Designing a Minibinder for a DNA-Binding Transcriptional Regulator

A phenylalanine at the end of a helix offers its aromatic ring at one edge of this binding site, accompanied by a tryptophan, two arginines and several small residues. The target is a DNA-binding transcriptional regulator from the Terrabacteria group.

Target sequence: MLKRRQPVATPRPKSGAPAQTWVTPATTDLFQTIAGLKSPDEAERFFRDLCTIPELHTLAHRWEVAKLLDQGVHYADIAQRTGASTATITRINSWRRFGTGGYRLLLDRRKARSR

The binder has 91 residues and starts as: NGKPVPQDQFRAEVESMIDQLEEMAKKAGGELDDDDFDMIMDLFEVYPKFRLQGMSFKKAMKEMKEVFKKHSGPFSEKIFNIFIEELEKAQ

The two are predicted to dock like this:
Amino acid sequence: MLKRRQPVATPRPKSGAPAQTWVTPATTDLFQTIAGLKSPDEAERFFRDLCTIPELHTLAHRWEVAKLLDQGVHYADIAQRTGASTATITRINSWRRFGTGGYRLLLDRRKARSR
Amino acid sequence: NGKPVPQDQFRAEVESMIDQLEEMAKKAGGELDDDDFDMIMDLFEVYPKFRLQGMSFKKAMKEMKEVFKKHSGPFSEKIFNIFIEELEKAQ
Repeated sequence: MLKRRQPVATPRPKSGAPAQTWVTPATTDLFQTIAGLKSPDEAERFFRDLCTIPELHTLAHRWEVAKLLDQGVHYADIAQRTGASTATITRINSWRRFGTGGYRLLLDRRKARSR
Repeated sequence: NGKPVPQDQFRAEVESMIDQLEEMAKKAGGELDDDDFDMIMDLFEVYPKFRLQGMSFKKAMKEMKEVFKKHSGPFSEKIFNIFIEELEKAQ
């Protein structure tokens, strides 16, 4: 069993911290639900019901940009290939490098599979 | 000065700088080139040291000036000024 895979993120809220403004029991429950998805089919069904089509495209677009950044593709090429704005690319890269580790975790896992 | 801030406050500051960078690019009618983007990322290597890890204002300023010296893109001065303004607000 892969218990090591659930190192969740430790309890985040600290007293007075901005984390209290975005982390709620509802967001925690959502994350637990997502963590329980068992297959691409389950994920597709859940996110299709949960999100509008534009929201799905936005999420997928962000993930595509994050992958290209991690592959070392130059900014101008990313913008040309994806249509992403300067702000979008910069924002995604800042989260990739200095965020909560979510992009790094999954990008590293992706690279481990392709090697 | 040199006091680490919570991650959410750090992120809000990063979003503010990103918004300023976007506004700058729109006003100039141009797109940032690869050197400008590399400069932005190099400056973002310094900013977390200052805001998350307690680096002093003086040391952060020195490191950002060293980044500025290495870049010559069309927006390098404007990019530098956006970061320096945020550094000064945070000291």

All structures and effects on binding described here come from computation rather than experiment.

At the start, the binder's first helix lies against target A87, T90, R91, S94 and W95. Its second helix runs from target H74 and Y75 to R97 and that phenylalanine, F98. Every mutation is made in the binder, and each mutant is compared with the working design, meaning the best one so far.

1. What happens with F to L at position 44, in the second helix? The mutation is predicted to be neutral. The phenylalanine rests against target T90 and F98, whereas leucine only grazes them. A smaller hydrophobic side chain seems adequate here, but with nothing gained, the working design keeps F44.

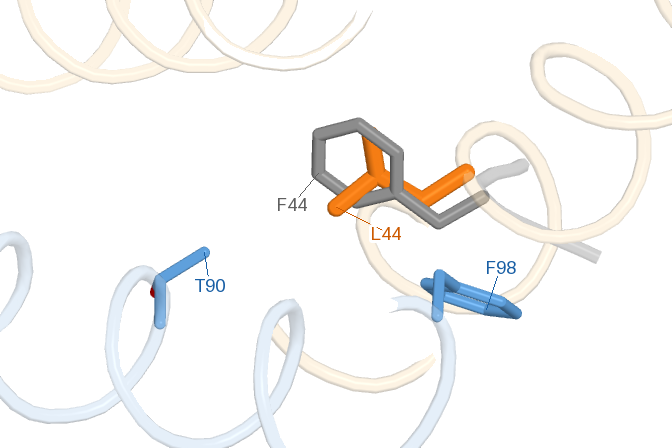
F to L at position 44, with the old side chain in gray, the new one in orange and target T90 and F98 in blue. These views use one predicted model apiece and draw its polar contacts as dashes; some don't hold up in repeat predictions, and the text doesn't count them.

2. Does E to T at position 31 make a difference? Predicted affinity stays about level, and the glutamate remains. Neither side chain at this loop position has a lasting contact with the target, which probably explains the indifference.

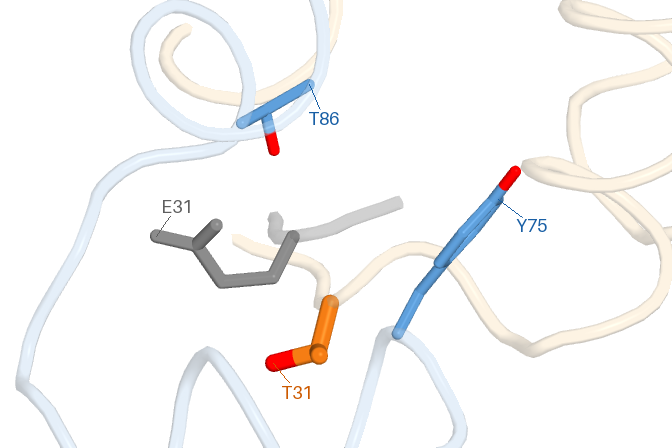
E to T at position 31, shown with target Y75 and T86.

3. How does E to Q at position 15, in the first helix, fare? The modelled interaction gets far weaker. The glutamate lies against target R91 and forms a salt bridge with it, while the mutant cannot be placed reliably on the target. Glutamine has nearly the same shape but no charge, so the negative charge is probably what matters.

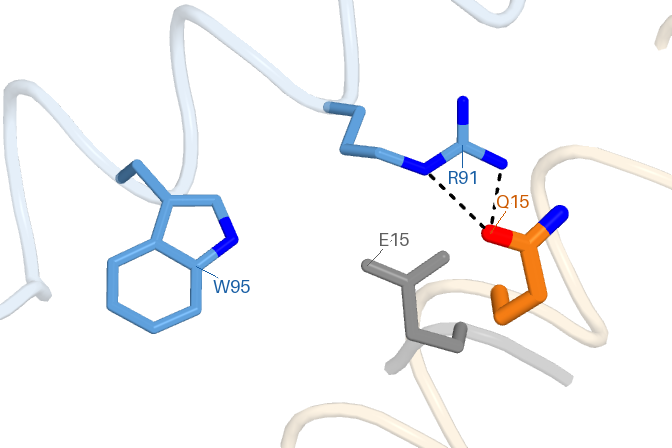
E to Q at position 15, beside target R91 and W95.

4. What about R to Y at position 11, one helical turn earlier? This is expected neither to help nor to hurt, so the arginine stays. It hydrogen bonds to target S94 and leans on W95, and tyrosine keeps only the W95 contact. The binder also shifts, and its D34 loses a hydrogen bond to the backbone of target A76. Aromatic packing against the tryptophan may offset these losses.

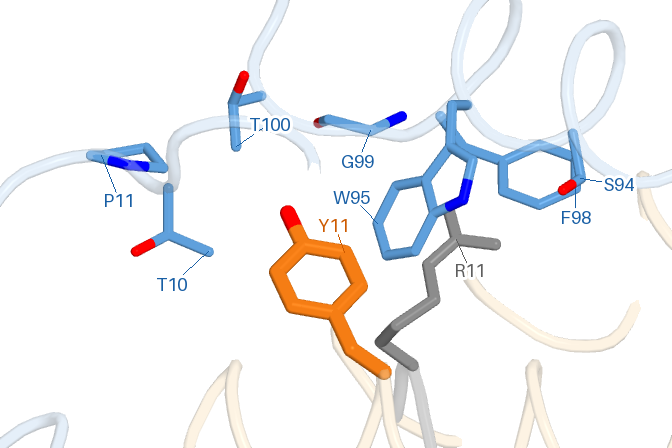
R to Y at position 11, among target residues including S94, W95 and F98.

5. What does E to F at position 22, further along the first helix, do? Predicted affinity rises sharply, and this mutant becomes the working design. Glutamate touches only target A87, but the ring covers T86, A87 and T90, whose methyl groups plausibly suit a hydrophobic partner better than a charged one. The binder also settles differently: its V14 meets target F98 and its M41 meets target R97, while its I18 leaves target A87 and its D34 loses the bond to target A76.

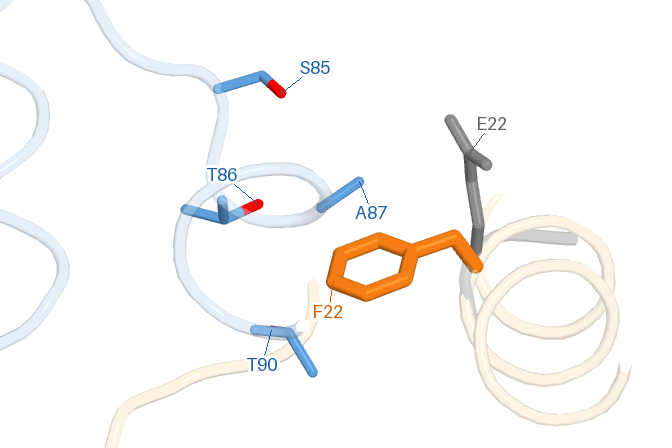
E to F at position 22, with target S85, T86, A87 and T90.

6. How does the complex respond to D to Q at position 34, early in the second helix? The mutation is predicted to stabilize it and is carried forward. Both residues sit against target H74 and hydrogen bond to the backbone of Y75, so the contacts alone do not explain the advantage of the longer, uncharged side chain.

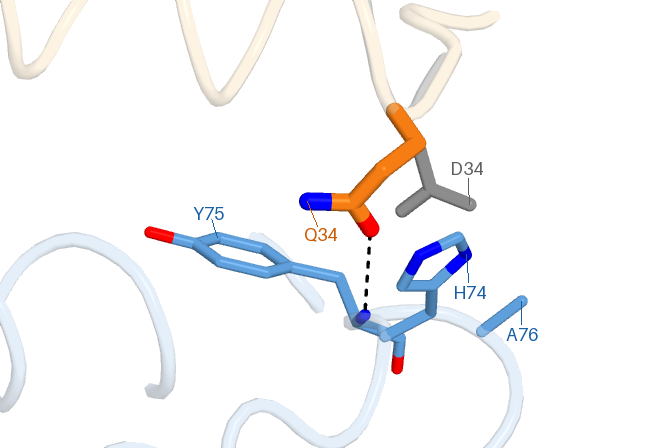
D to Q at position 34, next to target H74, Y75 and A76.

7. What follows from D to Y at position 19, in the first helix? Predicted affinity falls. The aspartate forms a second salt bridge to target R91, alongside the one from binder E15, and tyrosine finds no stable partner. Losing that charge pair is the likely cost.

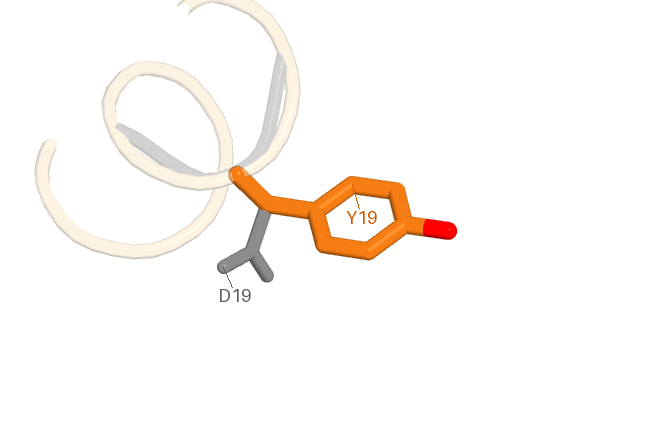
D to Y at position 19, with no target residue near enough to draw.

8. And Q to S at position 34? It is predicted to be strongly deleterious. Serine holds neither the contact with target H74 nor the hydrogen bond to the Y75 backbone, presumably because it is too short. Elsewhere, binder V14 and M41 part from target F98 and R97 respectively, although binder P48 comes to touch F98.

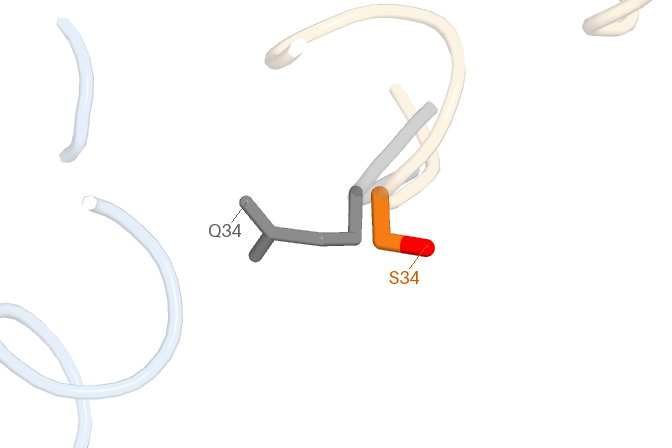
Q to S at position 34, with no target residue within drawing range.

9. What is the effect of V to F at position 14, in the first helix? The modelled interaction gets much weaker. Valine nestles against target F98, but the larger ring meets S94 instead. Binder F10 also loses touch with target F98, while binder E45 gains it. The added bulk may disturb the fit around that target ring.

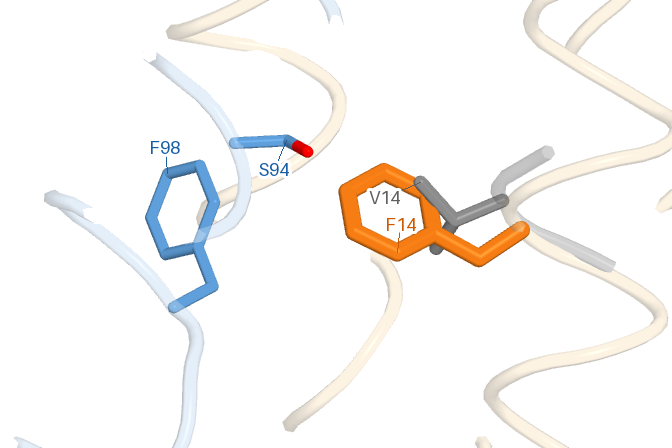
V to F at position 14, near target S94 and F98.

10. Where does F to L at position 37, in the second helix, lead? This mutation is expected to hurt. Both side chains touch target Y75 and T86, so no lost partner accounts for the result. One possibility is that a broad aromatic ring fits against the tyrosine more fully than leucine can.

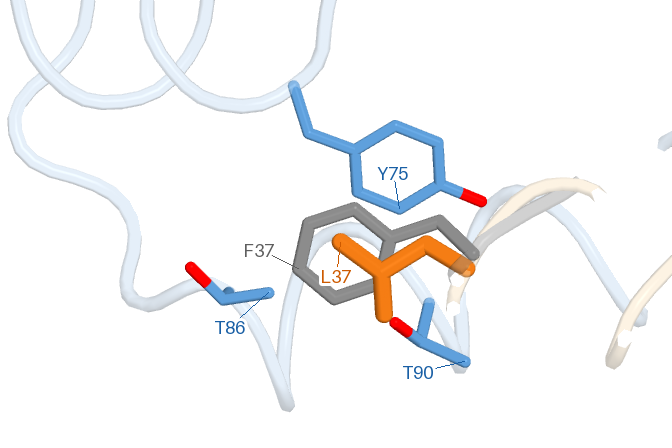
F to L at position 37, with target Y75, T86 and T90.

11. How does E to R at position 15 turn out? It is predicted to destabilize the complex severely. The glutamate that pairs with target R91 is gone, and no dependable bound arrangement emerges. Two arginines might repel each other, although the glutamine mutant suggests that removing the negative charge is damaging enough.

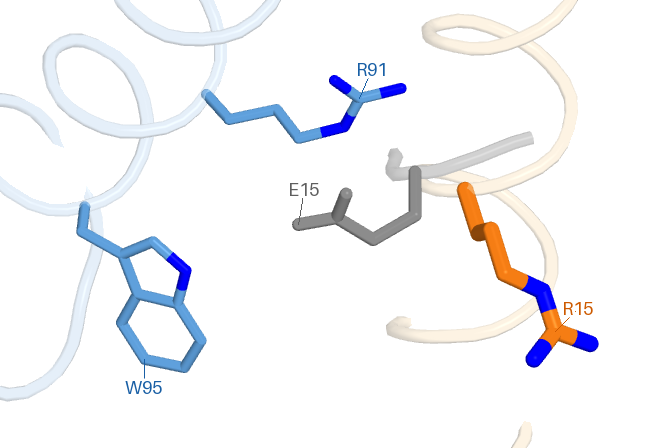
E to R at position 15, shown with target R91 and W95.

12. Does E to D at position 45, in the second helix, matter? Yes, the modelled interaction gets weaker. Aspartate preserves the salt bridge to target R97 but no longer lies against that residue as glutamate does. The extra methylene group appears to supply useful packing in addition to the charge pair.

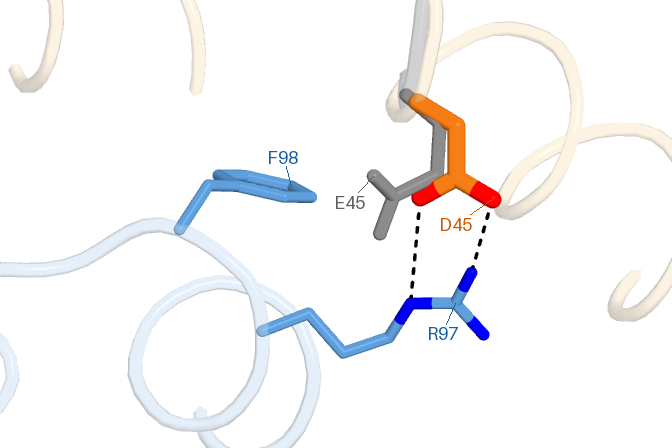
E to D at position 45, beside target R97 and F98.

13. What comes of Q to F at position 34? Predicted affinity falls steeply. Glutamine engages target H74 and the Y75 backbone, whereas with phenylalanine the binder's placement becomes uncertain. A rigid ring with no hydrogen-bonding group probably suits this spot poorly, even with aromatic neighbors.

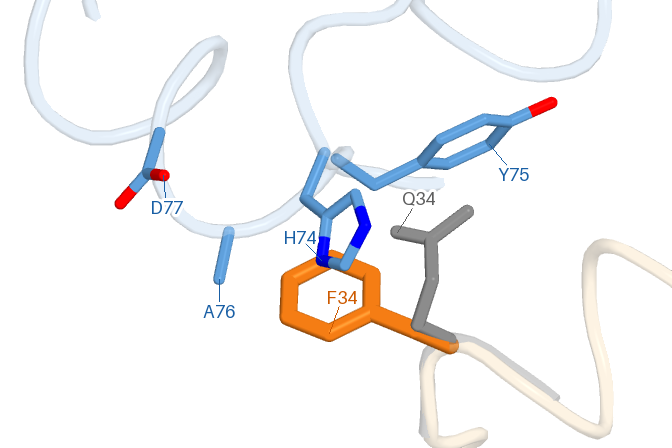
Q to F at position 34, with target H74, Y75, A76 and D77.

14. How about F to V at position 22? The mutation is predicted to be deleterious. Valine reaches only target A87, as the original glutamate does, and gives up T86 and T90. Being hydrophobic seems insufficient without the size to span all three.

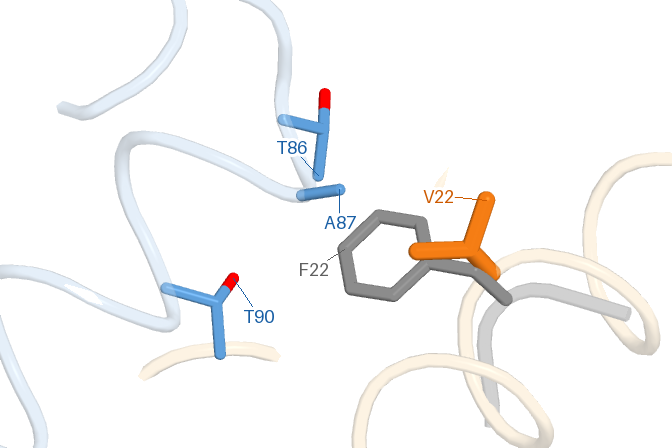
F to V at position 22, alongside target T86, A87 and T90.

15. What does R to P at position 11 bring? It is expected to hurt badly. Arginine engages target S94 and W95, while the proline mutant has no trustworthy binding geometry. Since tyrosine is tolerated here, the likely trouble is proline itself, which lacks the backbone NH that a helix uses for hydrogen bonding and has little reach.

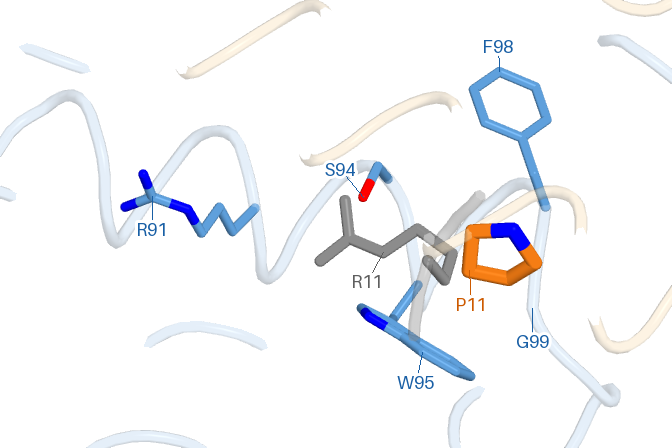
R to P at position 11, among target R91, S94, W95, F98 and G99.

16. What happens with F to P at position 37? The modelled interaction gets far weaker. The ring that rests on target Y75 and T86 is removed, and it is unclear how the mutant would sit. The penalty exceeds that of leucine, perhaps because proline strains the second helix as well as offering less surface.

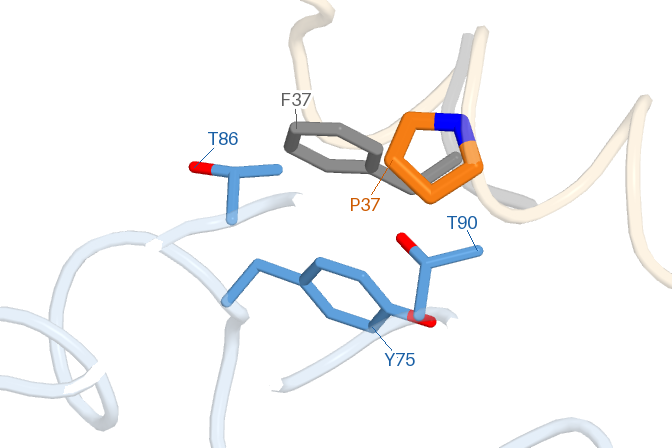
F to P at position 37, near target Y75, T86 and T90.

17. How does P to E at position 48, later in the second helix, fare? It is predicted to be beneficial and joins the working design. Proline has no persistent target contact at this stage, whereas glutamate lies against target F98. Binder R11 gains hydrogen bonds to the backbone of target S94 and F98, and binder E45 meets F98 as binder V14 leaves it. The benefit may come from these contacts, a more regular helix, or both.

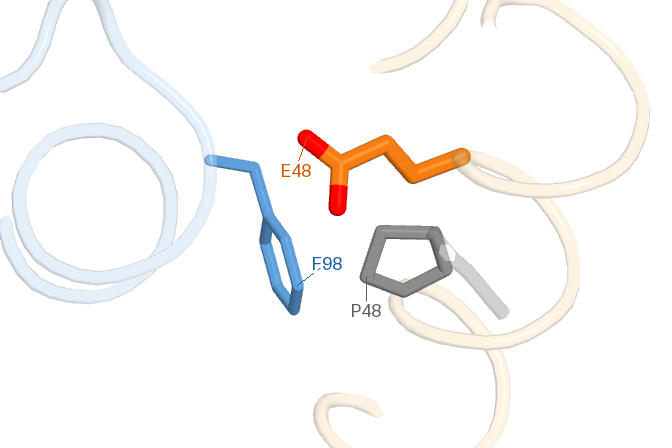
P to E at position 48, next to target F98.

18. What is the result of F to H at position 44? Predicted affinity falls. Histidine keeps the contact with target F98 and adds both packing and a hydrogen bond with S94. However, binder R11 loses its packing and backbone hydrogen bond with that serine, and binder F10 separates from target F98. A new polar contact can apparently cost more than it brings.

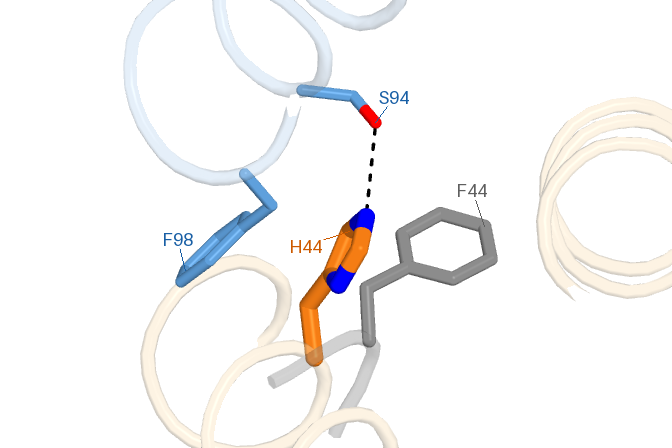
F to H at position 44, with target S94 and F98.

19. And F to W at position 44? The modelled interaction is about as strong as before, so phenylalanine is retained. Tryptophan touches target T90 and S94 as well as F98, yet the wider contact brings no clear gain. Taken with leucine and histidine, this suggests that hydrophobic character matters more here than size.

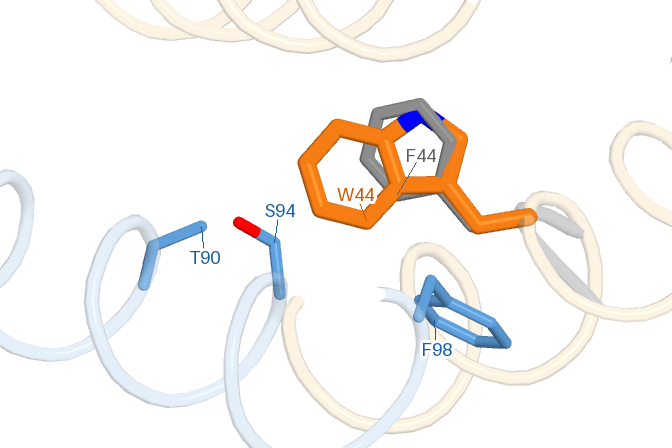
F to W at position 44, shown with target T90, S94 and F98.

The best design overall carries E to F at position 22, D to Q at position 34 and P to E at position 48. Its predicted affinity is far above that of the start, and its interface is modelled with confidence.

Final sequence: NGKPVPQDQFRAEVESMIDQLFEMAKKAGGELDQDDFDMIMDLFEVYEKFRLQGMSFKKAMKEMKEVFKKHSGPFSEKIFNIFIEELEKAQ

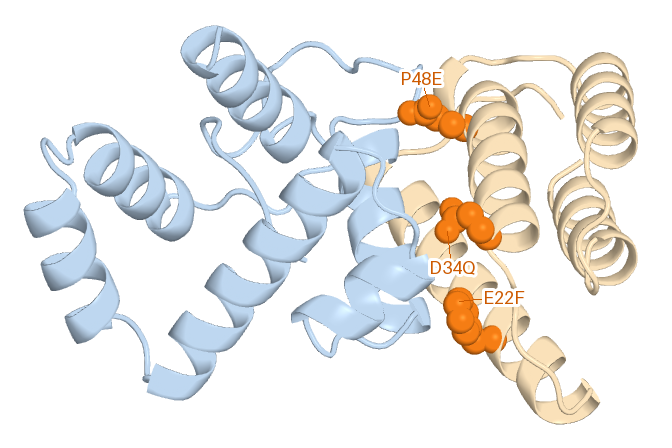
The whole final complex, with the target in pale blue, the binder in pale orange and the side chains that differ from the start as orange spheres.

On the binder's first helix, the predictions favor acidic residues at positions 15 and 19 to pair with target R91, with E15 especially sensitive. They favor a large aromatic side chain at position 22 to cover target T86, A87 and T90, and the compact valine over phenylalanine at position 14. Position 11 accepts arginine or tyrosine against target W95.

On the second helix, they favor glutamine at position 34 for target H74 and the Y75 backbone, and phenylalanine at position 37 for target Y75 and T86. Position 44 suits hydrophobic side chains of varied size near target F98. Glutamate is preferred both at position 45, facing target R97, and at position 48, against target F98.

The predictions argue against removing the charges that face target R91, shortening the side chains at positions 22, 34, 37 or 45, placing phenylalanine at 14 or 34 or histidine at 44, and putting proline into the helices at 11 or 37.